# Nanobody variants against an Escherichia coli DUF551 domain-containing protein

Target, DUF551 domain-containing protein: MPEFDGPTPVTPDGWISCSERMPNDAQWCVVNTEYGYYVQCWSEGQGWLGDDISIPKCDVINWMPLPEPPQG

Starting nanobody, numbered sequentially along the chain: QVQLQESGGGLVQPGGSLRLSCAASGSTSSILLMGWYRQAPGKQRELVAAILSGGNTHYADSVKGRFTISRDNAKNTVYLQMNSLKPEDTAVYYCTALDLLDNVDYWGQGTQVTVSS

Predicted complex (target, then binder):
């Protein structure tokens, strides 16, 4: 494919595109949708799972991991 | 850069209530999420509650219906109202913030909550 032109764009400010990679199984994330931000857990085979609602995979624009506790 | 300062921890009897506060200062305009984690003795630090830019919230199953997270945007402060406290809620509670622009996690120093008769 001759049309790879230039470097991979810098991900704007930490958001990760679902087309580039998905989180690990059972990873909690913030998801970005046109309706707002939600906390969801990525489950391989089930998609995004939330506490009140689960966001359909097609509605998630990009994602970001939840804060990780500091390493001692 | 964001600094987080927790307050409001203490000793309380079972069934009692406490309200934790976490004040954010510094470059706070791009904070995506603020929330609370807790770490009980001998356990891993776990998510308790989070509030997102735009107002959506999330709670761990173990605290739903008893804890409420809220935010005062004018003060850049997040509150955790803890009702119907149980001995199992005894932990150090840590405030956290996730900045949208740099994907950096910020953490407070922790505040002790002890639920004991």
């Amino acid at each position: 494919m001759p049309e790879f032109d230039g470097p991979t764009p810098v991900t704007p400010d930490g958001w990760i595109s679902c087309s580039e990679r998905m989180p690990n199984d059972a990873q909690w994330c913030v998801v970005n949708t046109e309706y707002g931000y939600y906390v969801q857990c990525w489950s391989e085979g089930q998609g995004w799972l939330g506490d009140d609602i689960s966001i359909p995979k097609c509605d998630v624009i990009n994602w970001m991991p939840l804060p990780e506790p500091p390493q001692g | 850069q964001v600094q987080l300062q927790e307050s409001g921890g203490g000793l309380v009897q079972p069934g009692g209530s406490l309200r934790l506060s976490c004040a954010a200062s510094g470059s706070t305009s791009s904070i995506l999420l603020m929330g609370w984690y807790r770490q009980a003795p001998g356990k891993q630090r776990e998510l308790v509650a989070a509030i997102l830019s735009g107002g959506n919230t999330h709670y761990a199953d173990s605290v739903k219906g008893r804890f409420t997270i809220s935010r005062d945007n004018a003060k850049n402060t997040v509150y955790l109202q803890m009702n119907s406290l149980k001995p199992e809620d005894t932990a150090v509670y840590y405030c956290t913030a996730l900045d949208l622009l740099d994907n950096v996690d910020y953490w407070g120093q922790g505040t002790q909550v002890t639920v004991s008769s």

All structures and verdicts here came from computational prediction, not from measurement.

## Variant 1

For S53T with D105N, the predicted verdict was neutral for binding. In CDR2, T53 rested against target Y37, which the serine had only grazed. In CDR3, N105 kept its contact with target P67 but lost the aspartate's hydrogen bond to the target E68 backbone. A gain and a loss may have cancelled. The starting design remained the reference for comparison.

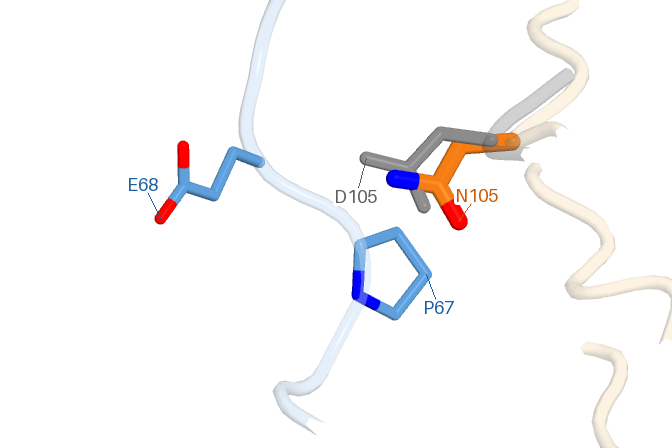
D105N beside target P67 and E68, with the old side chain gray, the new one orange and target residues blue. Dashes in these pictures mark polar contacts in a single prediction; the description keeps to bonds found in a majority of the models.

## Variant 2

Following H58L and L100M, the complex showed impaired predicted binding. H58, in CDR2, had lain against target W28, V39 and D51 and hydrogen-bonded to D51. Leucine kept only the nonpolar contacts with W28 and V39. In CDR3, M100 traded packing against target W15 for a backbone hydrogen bond to it. Either loss could have been responsible, and neither replacement was kept.

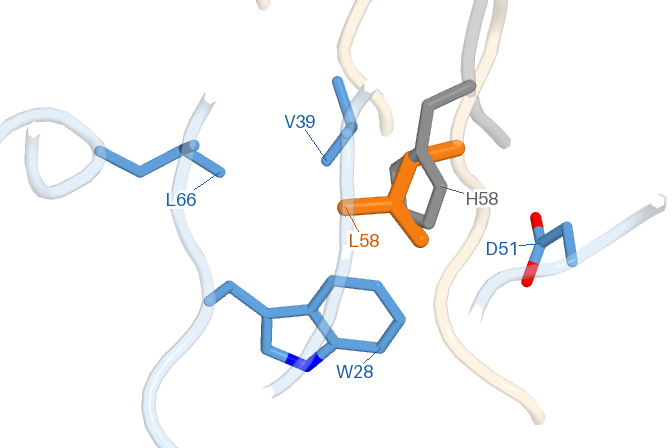
H58L with target W28, V39, D51 and L66.

## Variant 3

L52F, L100Y and L101E in the binder were predicted to weaken binding to the target. L52, in CDR2, had nestled among target V30, Y37, Y38 and V39, while L100 met target W15 and L101 skimmed target D13. The variant could not be placed reliably, so its contacts offered no explanation. Crowding by the aromatic rings and repulsion between E101 and D13 were both possible. The reference stood.

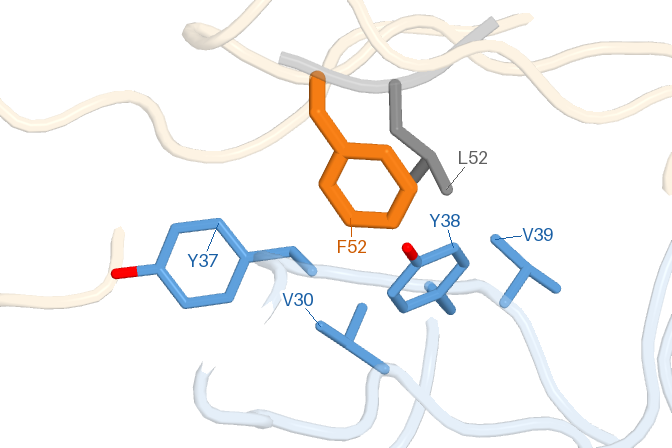
L52F with target V30, Y37, Y38 and V39.

## Variant 4

The combination of L32Y, L52F and Y59F was predicted to be strongly destabilizing for binding. L32, in CDR1, had contacted target W15, V30, Y37 and M64, sharing part of that surface with L52. Y59 had bonded to target D51 through its backbone, which phenylalanine could in principle also do. Again the binding position was uncertain. Larger rings at 32 and 52 may have overfilled the shared patch, though neither was tested alone. The variant was dropped.

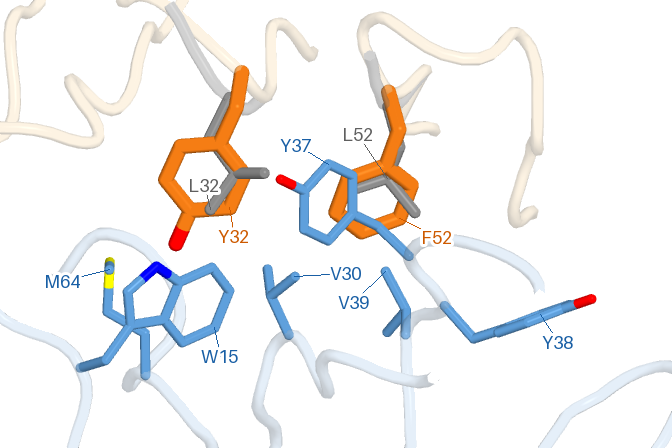
L52F and L32Y laid onto the earlier design's pose, with target W15, V30, Y37, Y38, V39 and M64.

## Variant 5

After L32I, T96I and N103H, the complex showed essentially unchanged predicted binding. I32 held target W15 and Y37 but let go of V30 and M64. In CDR3, I96 lost the threonine's contact with target P67. H103 left target M64 for P12 and hydrogen-bonded to the backbone of target G14, perhaps offsetting these losses. The reference did not change.

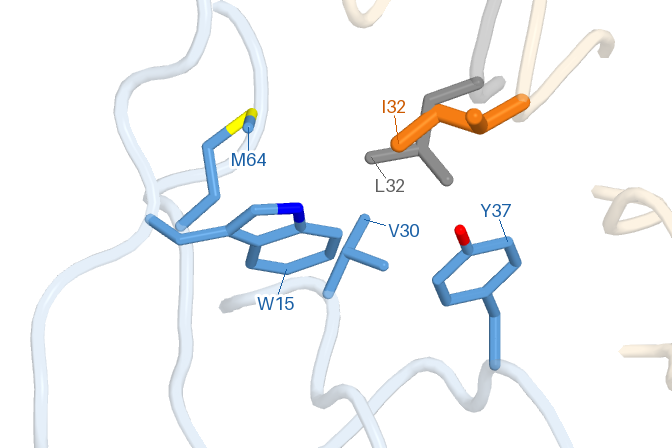
L32I with target W15, V30, Y37 and M64.

## Variant 6

L32I, L101A and N103S in the binder were predicted to strengthen binding. I32 again contacted only target W15 and Y37, and A101 gave up a marginal contact with target D13. S103 exchanged the asparagine's packing against target G14 and M64 for a hydrogen bond to the D13 backbone. Around target D51, a backbone bond from binder K64 appeared as the H58 bond disappeared.

Because L32I had also been part of a neutral variant, the benefit may have come from the smaller CDR3 side chains or from leaving T96 intact. All three replacements entered the new reference.

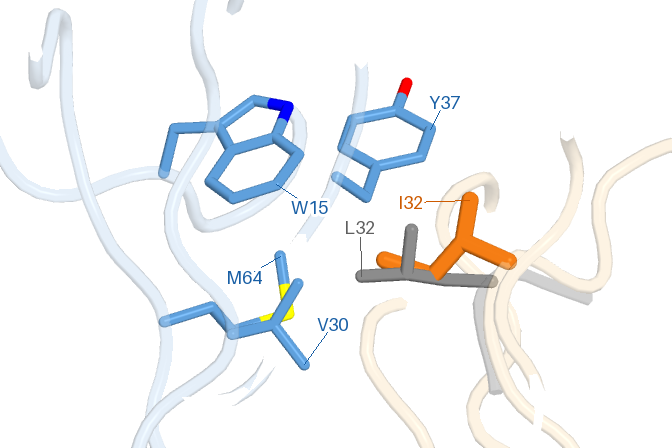
L32I beside target W15, V30, Y37 and M64.

## Variant 7

For L52V alone, the predicted verdict was stabilizing for binding. The leucine had reached target V30, Y37 and Y38, whereas valine met only Y37. Its neighbours rearranged: binder L33 picked up target V30, binder N56 moved its hydrogen bond from the backbone of target Y37 to that of V39, and binder H58 regained its bond to target D51 as K64 lost its own.

The shorter side chain probably let the surrounding loops settle more comfortably, despite making less contact itself. L52V was carried into the reference.

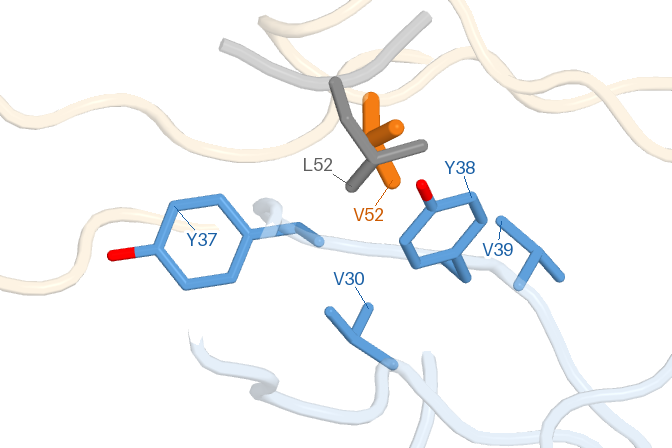
L52V with target V30, Y37, Y38 and V39.

## Variant 8

Following L33M, L98W and S103A, the complex showed poorer predicted binding. M33, in CDR1, touched the same target residues as the leucine, V30 and P67, and W98, in CDR3, still met only target M64. A103 lay against target D13, which the serine only brushed in this reference. Binder D105 lost its bond to the target E68 backbone. The added bulk found no new partners and may have displaced CDR3. None of these replacements was retained.

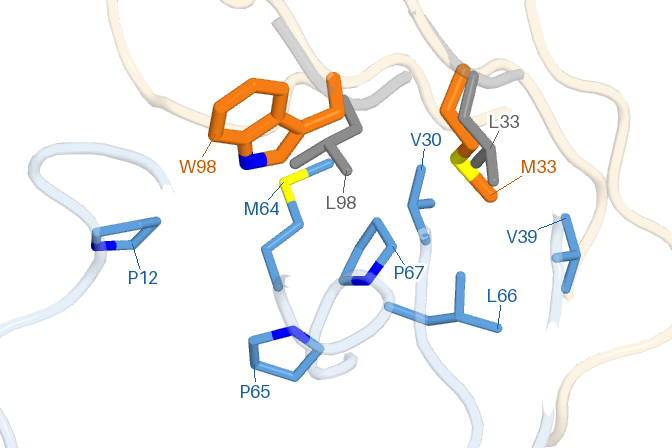
L33M and L98W with target V30, M64, P67 and nearby residues.

## Variant 9

I32T, S53G and S103L in the binder were predicted to weaken binding. T32 kept target Y37 but lost W15, and G53 gave up the serine's faint contact with target Y37. L103 settled against target G14. A smaller, more polar residue at 32 plausibly covered the tryptophan less well, although the three effects could not be separated. The reference stayed in place.

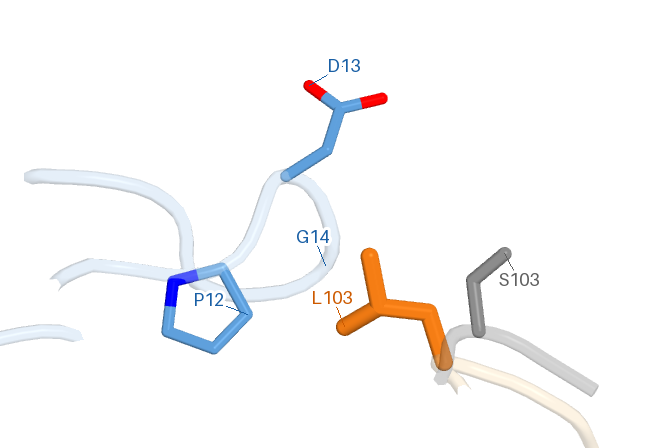
S103L with target P12, D13 and G14.

## Variant 10

L33P, L100V and S103V together were predicted to be destabilizing for binding. P33 kept target V30 but shifted from P67 to L66. V100 added target M64 to its W15 contact, and V103 met target G14 and M64. Meanwhile binder I32 lost target W15, and binder D105 and W107 both lost their hold on target E68. Proline may have reshaped CDR1, and the new nonpolar contacts apparently did not compensate. The variant was set aside.

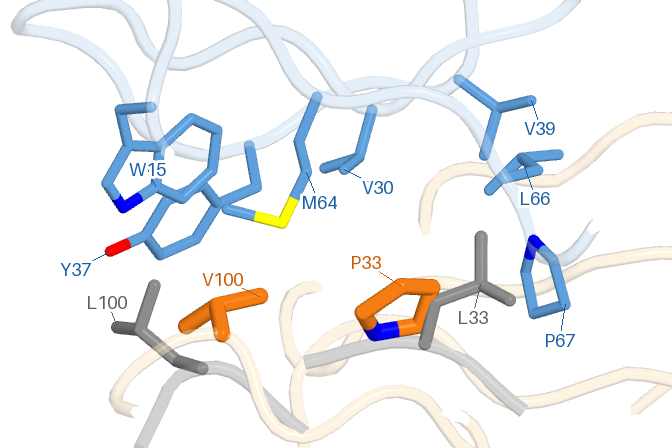
L33P and L100V with target W15, V30, M64, L66 and P67.

## Variant 11

With T96W alone, the complex showed severely impaired predicted binding. The threonine had sat against target P67, and tryptophan reached both L66 and P67. However, binder L33 lost P67, and binder D105 and W107 came away from target E68. The large ring probably wedged the binder off this stretch of the target's C-terminal loop. T96 was retained.

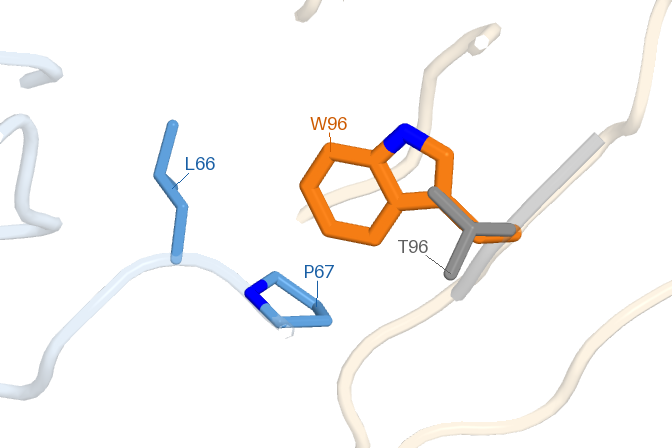
T96W with target L66 and P67.

## Variant 12

L100P and D105G in the binder were predicted to strengthen binding. P100 kept target W15, added M64 and formed a backbone-to-backbone hydrogen bond with target G14. G105 surrendered the bond to target E68 and most of the contact with P67, but binder L98 regained P67 and framework L47 reached target L66.

Proline may have steadied CDR3, while glycine made room and removed a negative charge near an acidic target residue. Their separate contributions were unresolved, and both joined the reference.

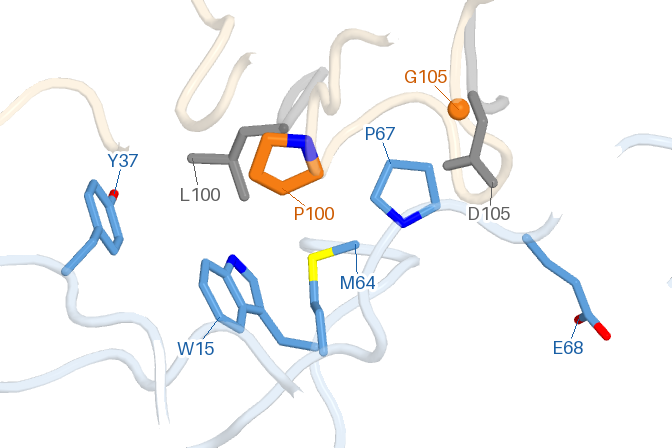
L100P and D105G with target W15, Y37, M64, P67 and E68.

## Variant 13

For L33I, Y59S and T96L, the predicted verdict was destabilizing for binding. I33 moved from target V30 to L66, and binder I32 picked up V30. S59 preserved the backbone hydrogen bond to target D51, while L96 contacted target P67 just as threonine had. The contacts did not clearly explain the decline, though extra bulk at 96 was a candidate. The reference was kept.

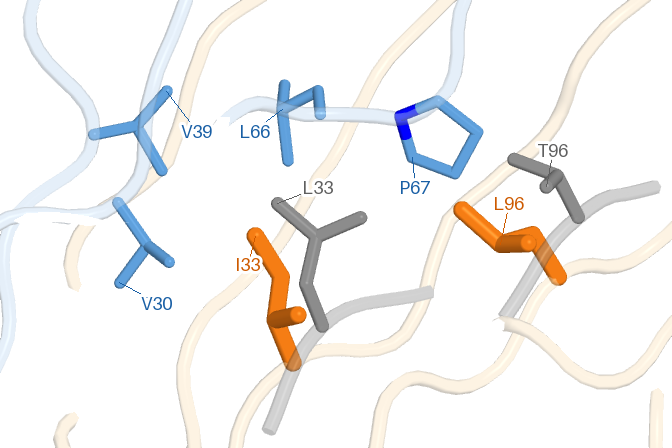
L33I and T96L with target V30, V39, L66 and P67.

## Variant 14

Following T96I alone, the complex showed impaired predicted binding. Isoleucine still met target P67, but binder W107 lost its packing against target E68, as it had with T96W. New contacts from binder I32, L33 and V52 did not make up the difference. Even modest enlargement at 96 seemed unwelcome, although companion replacements may have masked that cost in variant 5. Threonine stayed.

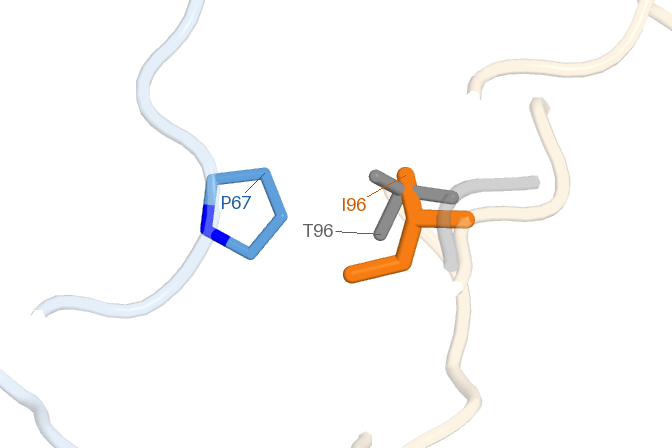
T96I with target P67.

## Variant 15

S53V, Y59H and P100A in the binder were predicted to leave binding about as it was. V53 remained at the fringe of target Y37, and H59 kept the backbone bond to target D51. A100 held target W15 but lost M64 and the G14 hydrogen bond. Binder I32, L33 and L47 gained target V30, L66 and W28, respectively, which may have compensated. The proline's additional contacts thus looked dispensable in this combination, but the reference was unchanged.

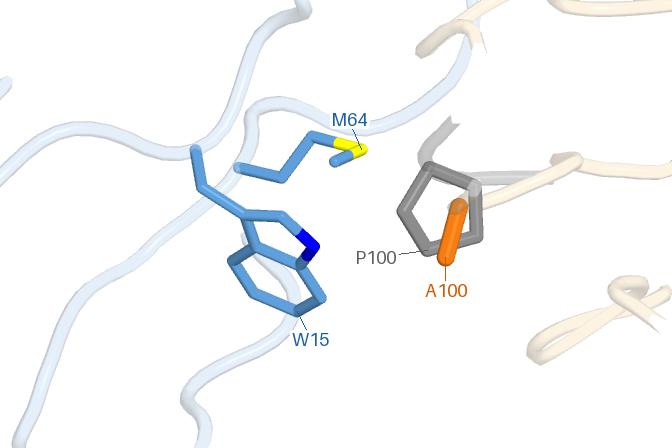
P100A with target W15 and M64.

## Variant 16

The reversal V52L was predicted to be destabilizing for binding. Leucine touched target V30 as well as Y37, and binder N56 again bonded to the target Y37 backbone. Binder L33 lost V30, however, and framework Y37 and L47 lost target P69 and L66, respectively. As in variant 7, the longer side chain seemed to gain contact at its neighbours' expense. V52 was kept.

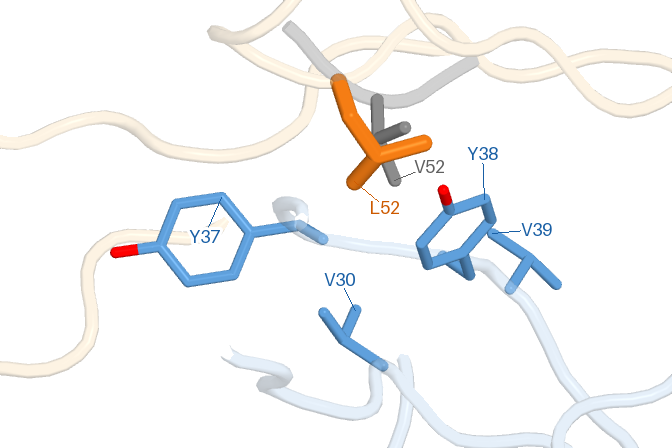
V52L with target V30, Y37, Y38 and V39.

## The final design and what the target wants

Variant 12 was the best design overall, carrying L32I, L52V, L100P, L101A, N103S and D105G. Its interface was modelled with confidence, and its predicted binding was far better than that of the starting nanobody.

Final sequence: QVQLQESGGGLVQPGGSLRLSCAASGSTSSIILMGWYRQAPGKQRELVAAIVSGGNTHYADSVKGRFTISRDNAKNTVYLQMNSLKPEDTAVYYCTALDPADSVGYWGQGTQVTVSS

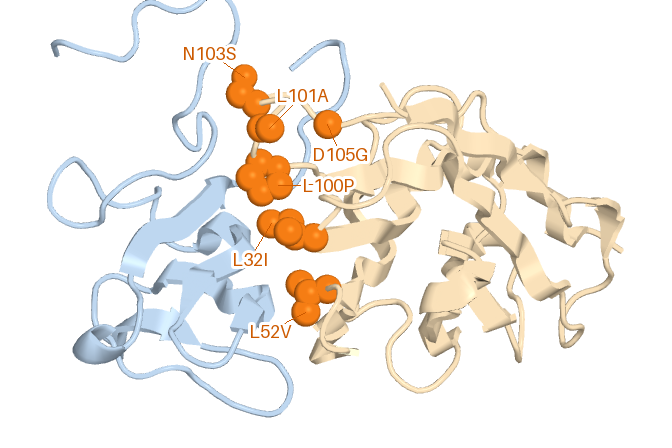
The whole final complex, with the target pale blue, the binder pale orange and side chains that differ from the start as orange spheres.

The predictions favored compact nonpolar side chains over target W15, V30, Y37 and M64: isoleucine at binder position 32, leucine at 33 and 98, valine at 52, and proline, or possibly alanine, at 100. Valine at 52 had the clearest support, having been tested alone in both directions.

Along target L66 to P70, they favored a small threonine at binder position 96, beside framework Y37, R45, L47 and W107. Those framework residues were never varied, but they covered this proline-rich stretch, with binder Y37 and W107 hydrogen-bonding to its backbone. Small residues at binder 101, 103 and 105 were favored too, though only in combinations.

Target D51 was best served by polar partners in the models: binder H58, a salt bridge from K64, and the backbone of position 59, whose bond survived changes of side chain. Binder N56 added a bond to the target V39 backbone.

Above all, the predictions argued against enlarging binder positions 52 and 96. With less certainty, they disfavored aromatic rings at 32, 98 and 100, threonine at 32, replacing L33, and a nonpolar residue at 58. Extra contact at one position was often a poor trade when it loosened the neighbours' hold.